# Editing a minibinder against a Streptomyces helicase associated domain

The surface this binder covers is largely helical, with aromatic and leucine side chains set among arginines. It belongs to a helicase associated domain-containing protein from the Streptomyces griseus group, and the sequence shown may be a single domain of it.

Target: MPTPGSKEGGRLPARERAFRRGLAAARSFLEREGHLDVPQRHIEAFDGDHVRLGQWLSNVRRRRSTLSP

Starting minibinder, 94 residues: GKRVTIEQGSFRATISKETSLLELMRMFERQIRNVEGEGAKKIAKLLPLLNDVESKEDLLALIDFLIDRAKAMKDKEVEEALEIFKKALKAIMN

Predicted complex (target, then binder):
Amino acid sequence: MPTPGSKEGGRLPARERAFRRGLAAARSFLEREGHLDVPQRHIEAFDGDHVRLGQWLSNVRRRRSTLSP
Amino acid sequence: GKRVTIEQGSFRATISKETSLLELMRMFERQIRNVEGEGAKKIAKLLPLLNDVESKEDLLALIDFLIDRAKAMKDKEVEEALEIFKKALKAIMN
Repeated sequence: MPTPGSKEGGRLPARERAFRRGLAAARSFLEREGHLDVPQRHIEAFDGDHVRLGQWLSNVRRRRSTLSP
Repeated sequence: GKRVTIEQGSFRATISKETSLLELMRMFERQIRNVEGEGAKKIAKLLPLLNDVESKEDLLALIDFLIDRAKAMKDKEVEEALEIFKKALKAIMN
């Protein structure tokens, strides 16, 4: 059951930053490990912070594709 | 308006400023799935990342990430395909 208030497209600065941090963490993992088979609970230490990369990738991969008719 | 044609092997698409983000992402997916080889298959496994793209700027950032992966795999064919789409996308964003 969704719990949205009014329309929620995400706040541009916060959402854009989250996407870009996910990509940056993925790039960091890929550079080190040579692949993106990231365990779901993996946290990537990146740029003096911690990114829940495994959870982010899992969520992205499970989302319904907007590319399907 | 300005129209840009993307050609790579047998893949052809024409885009412009009027081309929606959804159409751009569909064309991009088609292009990548048209590239042969193990490198292209590995890049195609990352296409679900498109599900979090909400702007042409996000799409461009994702393509840059995939170019870096193609370079790391030393797969020039998929790298070239990605660069061609990137160039066309940048051309219509100006």

All structures and binding outcomes here are computed, not measured. Each candidate is made by editing the best binder design so far.

## Helix 1 and helix 3

Is the R26F candidate worse at binding than the starting design?

Prediction: Yes, far worse. Binder Arg26, in helix 1, only grazes target Thr66, Leu67 and Pro69, yet with phenylalanine there the binder cannot be placed reliably. Such light contacts do not explain the loss, and the edit is dropped.

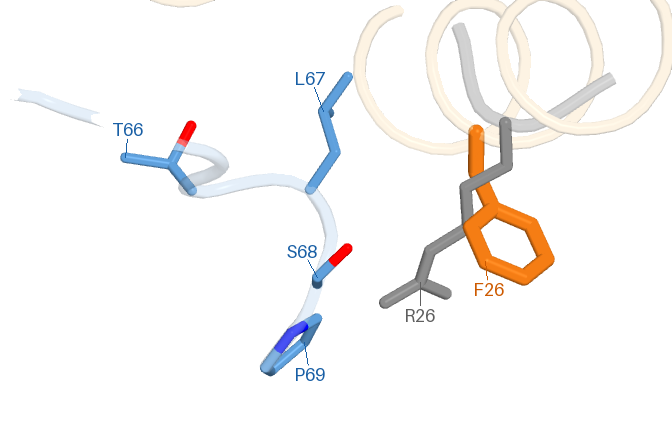
R26F near target Thr66, Leu67, Ser68 and Pro69, with the old side chain gray, the new one orange and target residues blue. Each close-up shows one of several predicted models, with close polar atoms joined by dashes; the discussion ignores those that don't recur across predictions.

Does L22Y+E57A improve complementarity with the target?

Prediction: No, binding is about the same. Binder Leu22 rests on target Thr66 and Leu67; tyrosine keeps the Leu67 contact and hydrogen-bonds to its backbone. In helix 3, alanine loses binder Glu57's backbone hydrogen bond to target Arg20. The effects may cancel or both be small, and neither edit is kept.

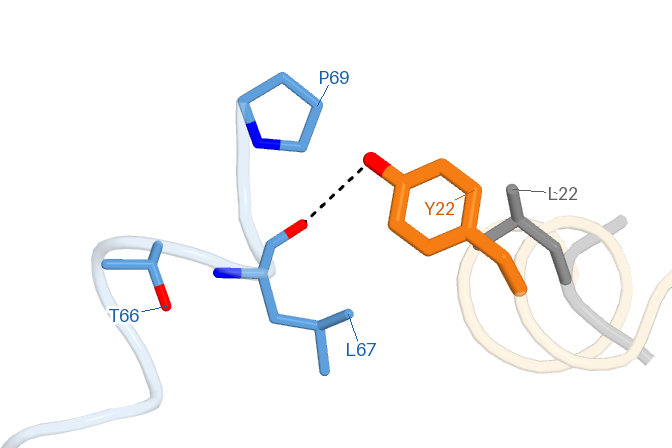
L22Y with target Thr66, Leu67 and Pro69.

Which direction does binding move with L62W+F65E?

Prediction: Sharply downward, with no dependable placement. Binder Phe65 lies against target Leu23, Ala26, Arg27 and Leu36, while binder Leu62 brushes target Phe19 and Leu23. Glutamate probably suits that mostly nonpolar patch poorly, and tryptophan may be too bulky, but their effects cannot be separated. Both are discarded.

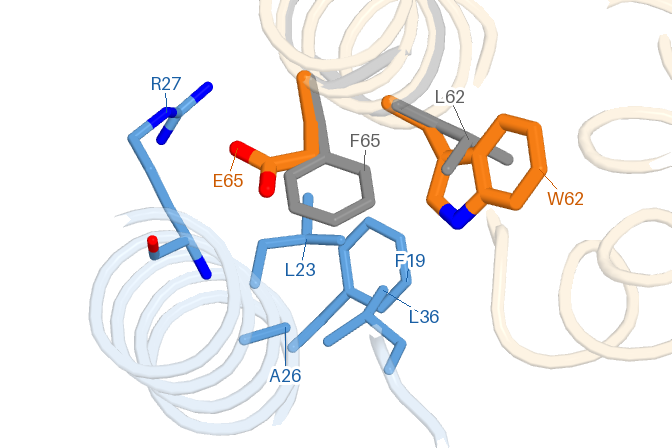
L62W+F65E laid onto the earlier pose, with target Phe19, Leu23, Ala26, Arg27 and Leu36.

## The loop and its flanking helices

Is the E54K+L62H candidate worse at binding than the best design so far?

Prediction: Yes, much worse, and no convincing complex forms. In the binder's loop, Glu54 makes a salt bridge with target Arg15, which lysine would be expected to repel. Histidine also puts a polar ring in place of binder Leu62. Either could be responsible, and the starting design stays.

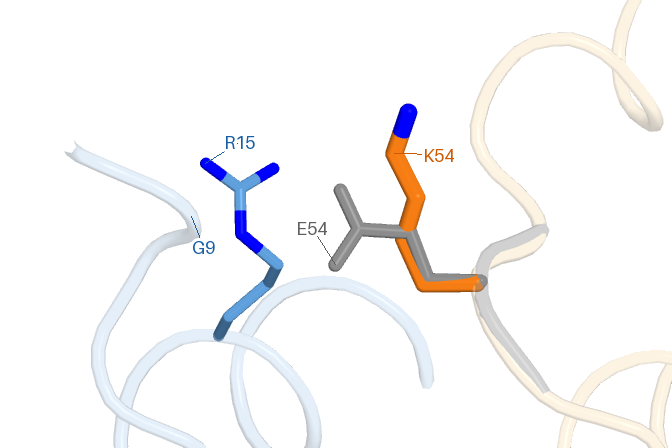
E54K laid onto the earlier pose, with target Gly9 and Arg15.

Does D58E improve the fit at the interface?

Prediction: Yes, binding improves. Binder Asp58 touches target Phe19 but sits near the like charge of target Glu16. Glutamate, one carbon longer, lies against target Arg15, Glu16 and Phe19 and forms a salt bridge with Arg15, so the extra reach probably finds its charge a better partner. Elsewhere, binder Arg26 gains a hydrogen bond to the backbone of target Thr66. D58E is carried forward.

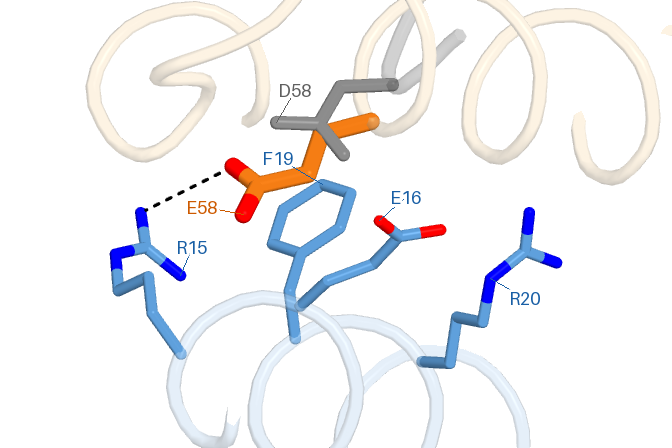
D58E with target Arg15, Glu16, Phe19 and Arg20.

Which way does binding move with E57A?

Prediction: Nowhere; it stays about level. Binder Glu57 now only skims target Glu16 and Arg20, as does alanine, suggesting that this side chain contributes little. Binder Arg26 loses its new hydrogen bond at no evident cost. The edit is not kept.

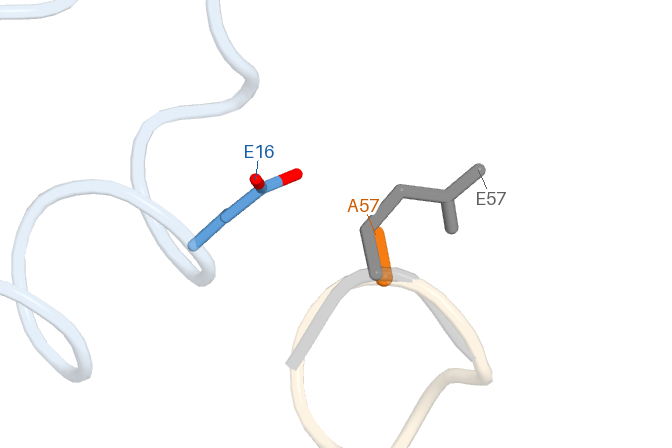
E57A beside target Glu16.

Does the P48F+D52G candidate bind worse than the best design so far?

Prediction: No, it binds better. In helix 2, binder Pro48 touches target Arg61; phenylalanine instead lies against target Arg64 and hydrogen-bonds to it through its own backbone. Glycine gives up binder Asp52's contacts, including salt bridges to target Arg15 and Arg63, and makes a backbone hydrogen bond to Arg63.

The binder shifts, bringing its Leu46 onto target Leu30 and its Leu50 onto target Trp56. Removing proline and adding glycine may free the backbone to settle differently, though neither edit can be credited alone. Both are carried forward with D58E.

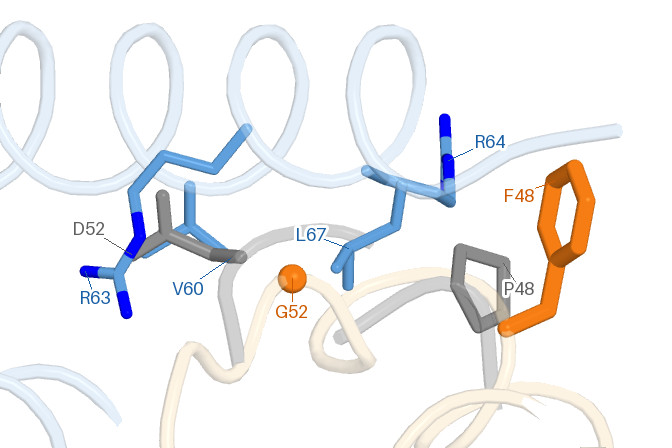
P48F+D52G, with the old binder laid onto the new pose, beside target Val60, Arg63, Arg64 and Leu67.

Does K56R improve complementarity with the target?

Prediction: No, binding is essentially unchanged. Neither lysine nor arginine at this helix 3 position holds a lasting contact with the target, and the charge is conserved. The binder keeps Lys56.

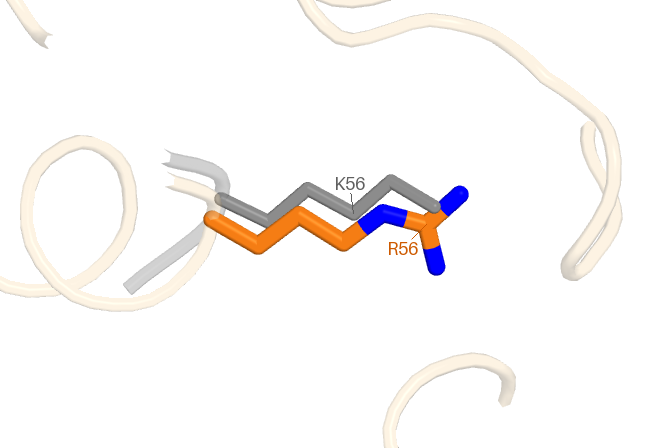
K56R, with no target residue close enough to draw.

In which direction does F48P+E58D take binding?

Prediction: Steeply downward. These reversions leave D52G as the only change from the start. Binder Pro48 returns to target Arg61, abandoning Arg64. Binder Asp58 trades glutamate's salt bridge, now with target Arg63, for one with target Arg20, and again sits near target Glu16. The binder shifts, losing its leucine contacts from positions 46 and 50 to target Leu30 and Trp56. Glycine alone thus appears insufficient, and the binder keeps Phe48 and Glu58.

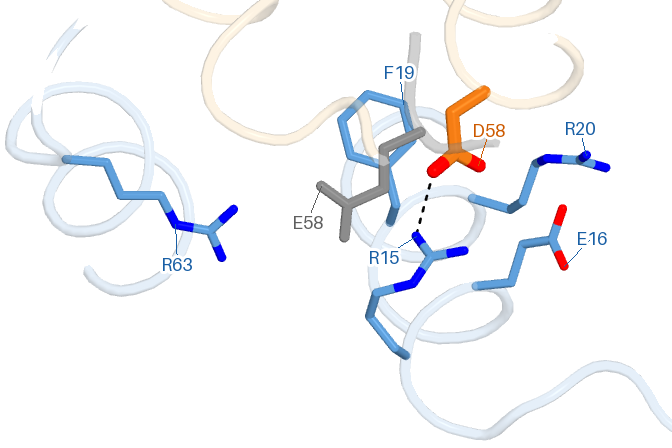
E58D with target Arg15, Glu16, Phe19, Arg20 and Arg63.

## The helix 1 edge and the helix 3 face

Is the L22F candidate a poorer binder than the best design so far?

Prediction: No, they are comparable. Binder Leu22 now scarcely reaches target Leu67, whereas phenylalanine covers target Leu67, Ser68 and Pro69. Added contact at this possibly mobile chain end seems to bring little, and the edit is left behind.

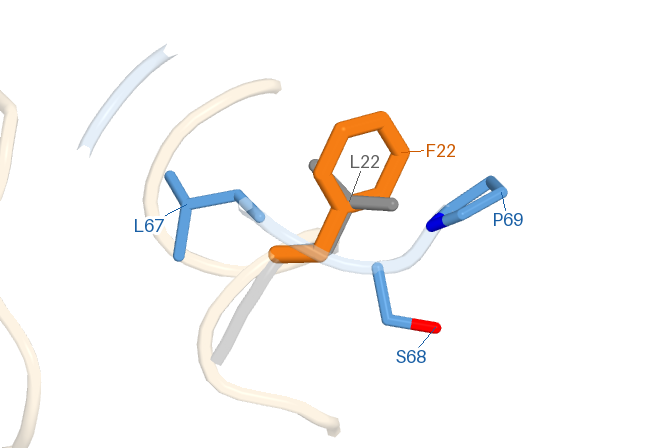
L22F with target Leu67, Ser68 and Pro69.

Does L62Q make the interface more complementary?

Prediction: No, binding worsens greatly. Leucine and glutamine both only brush target Phe19 and Leu23, so direct contacts do not explain it. The binder shifts, however, separating its Leu50 from target Trp56 and breaking its Gly52 hydrogen bond to target Arg63. Binder Leu62 may supply nonpolar packing that positions helix 3, and it stays.

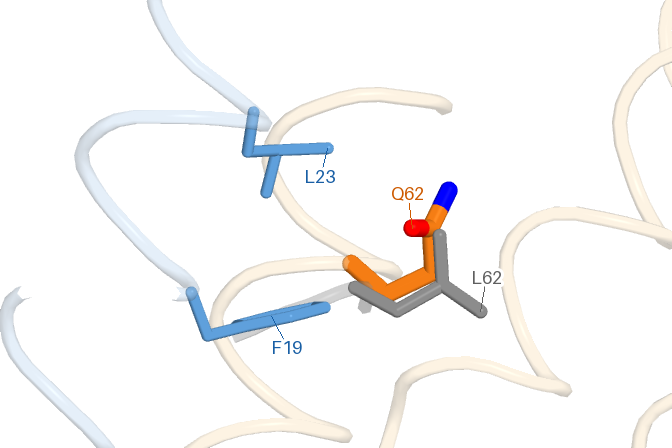
L62Q with target Phe19 and Leu23.

Which direction does binding move with R26V+R69E?

Prediction: Neither; it stays roughly flat. Binder position 26 has no stable target contact before or after. Binder Arg69 touches target Leu30 and pairs with target Glu31, but lies near the like charge of target Arg27. Glutamate keeps the Leu30 contact in a shifted pose, shedding an attraction and a repulsion that may balance. Neither edit is adopted.

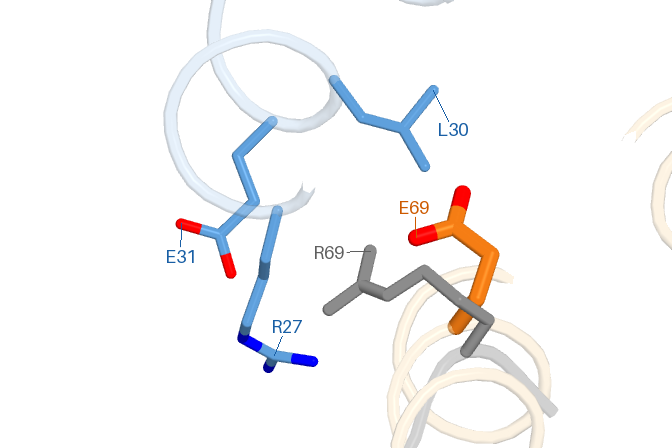
R69E with target Arg27, Leu30 and Glu31.

## Along the loop and helix 3

Is the E54M+E58A candidate worse at binding than the best design so far?

Prediction: Yes, far worse, with no trustworthy bound arrangement. Binder Glu54 and Glu58 both form salt bridges with target Arg63, and Glu58 also leans on target Phe19. Neither replacement is charged, so losing this pairing is a likely cause, although each edit's share is unknown. Both glutamates stay.

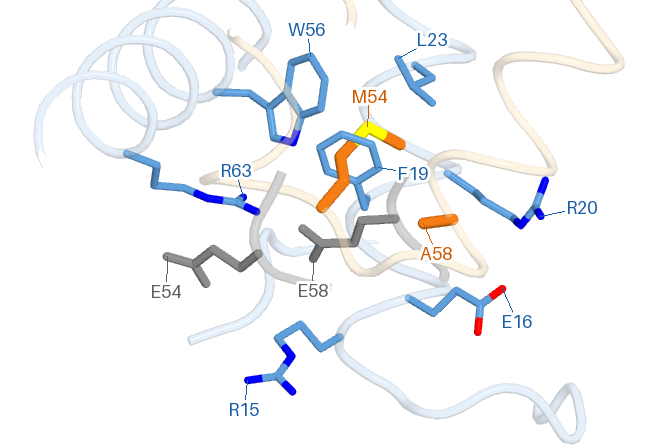
E54M+E58A laid onto the earlier pose, with target Arg15, Glu16, Phe19, Arg20, Leu23, Trp56 and Arg63.

Does L62R improve the match to the target?

Prediction: No, binding falls sharply. Where leucine makes only glancing contact, arginine reaches target Phe19 and forms a salt bridge with target Glu16. Yet the binder shifts, losing the same Leu50 and Gly52 contacts as with glutamine. The new bridge apparently cannot replace a compact nonpolar side chain, and the edit is rejected.

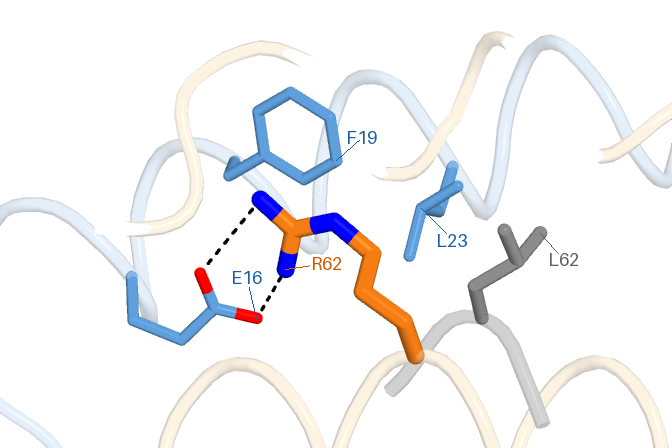
L62R with target Glu16, Phe19 and Leu23.

Which way does R69D move binding?

Prediction: Nowhere to speak of. Aspartate gives up arginine's contacts with target Leu30 and Glu31 but turns the repulsion from target Arg27 into a salt bridge, plausibly an even trade. The pose shifts, moving binder Phe48 from target Arg64 onto target Leu57, Val60 and Arg61. The edit is not kept.

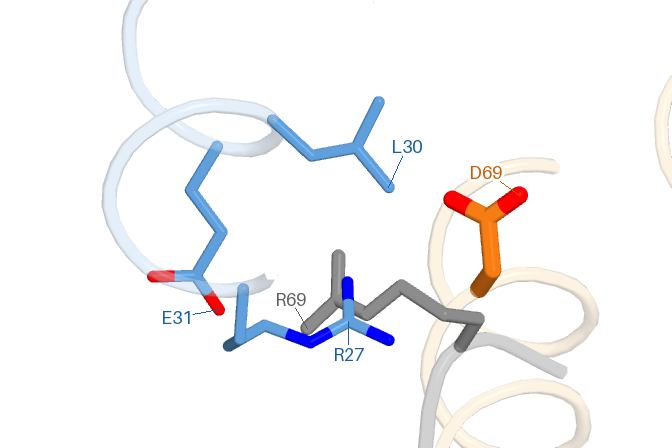
R69D with target Arg27, Leu30 and Glu31.

Does the N51Q candidate bind worse than the best design so far?

Prediction: No, the two are comparable. Binder Asn51 rests on target Arg64, while the longer glutamine merely grazes target Val60. That loop contact seems dispensable, and the edit is not adopted.

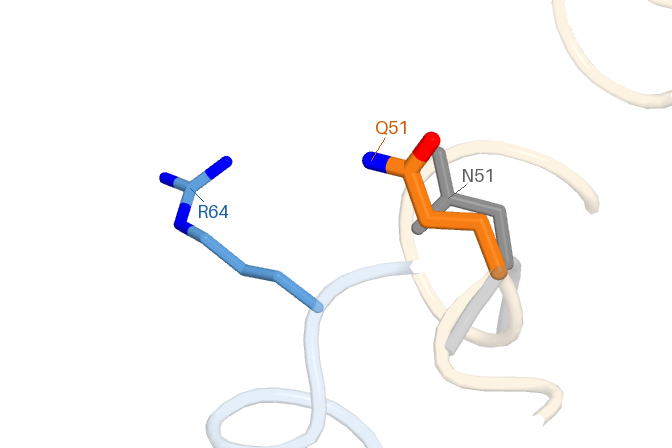
N51Q beside target Arg64.

## The whole interface

The best design overall carries P48F+D52G+D58E. It has a confidently modelled interface and is predicted to bind far better than the start.

Final design: GKRVTIEQGSFRATISKETSLLELMRMFERQIRNVEGEGAKKIAKLLFLLNGVESKEELLALIDFLIDRAKAMKDKEVEEALEIFKKALKAIMN

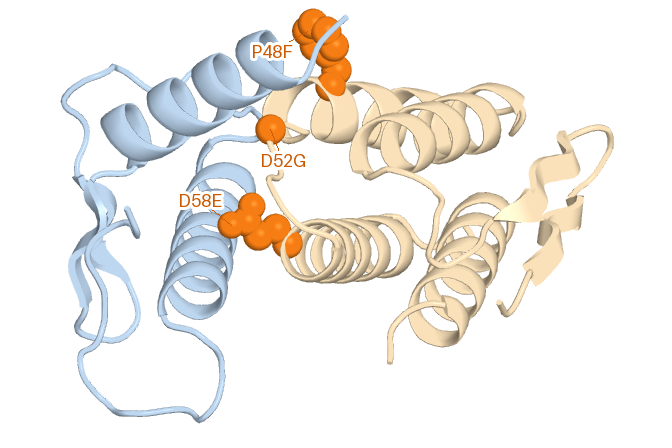
The final complex, with the target pale blue, the binder pale orange and the P48F+D52G+D58E edits as orange spheres.

What does this target want from a binder?

The predictions favor acidic side chains facing its arginines: binder Glu54 and Glu58 pair with target Arg63, and glutamate is preferred to aspartate at 58. Binder Asp64 and Asp68 meet target Arg20 and Arg27, though no edit tests them.

They also favor nonpolar cover, with binder Phe65 on target Leu23 and Arg27, binder Val53 and Ala61 on target Phe19, and binder Leu46 and Leu50 across target Leu30, Leu36 and Trp56. An aromatic Phe48 and a flexible Gly52 in the binder are favored as a pair, with backbone hydrogen bonds to target Arg64 and Arg63.

Binder position 62 is best left as leucine despite its faint contacts, since glutamine and arginine each cost heavily in predicted binding. The predictions also argue against phenylalanine at binder position 26 and the combinations that remove the binder's Phe65, Glu54 or Glu58. Binder positions 22, 51, 56, 57 and 69 tolerate the edits tried, without predicted gain.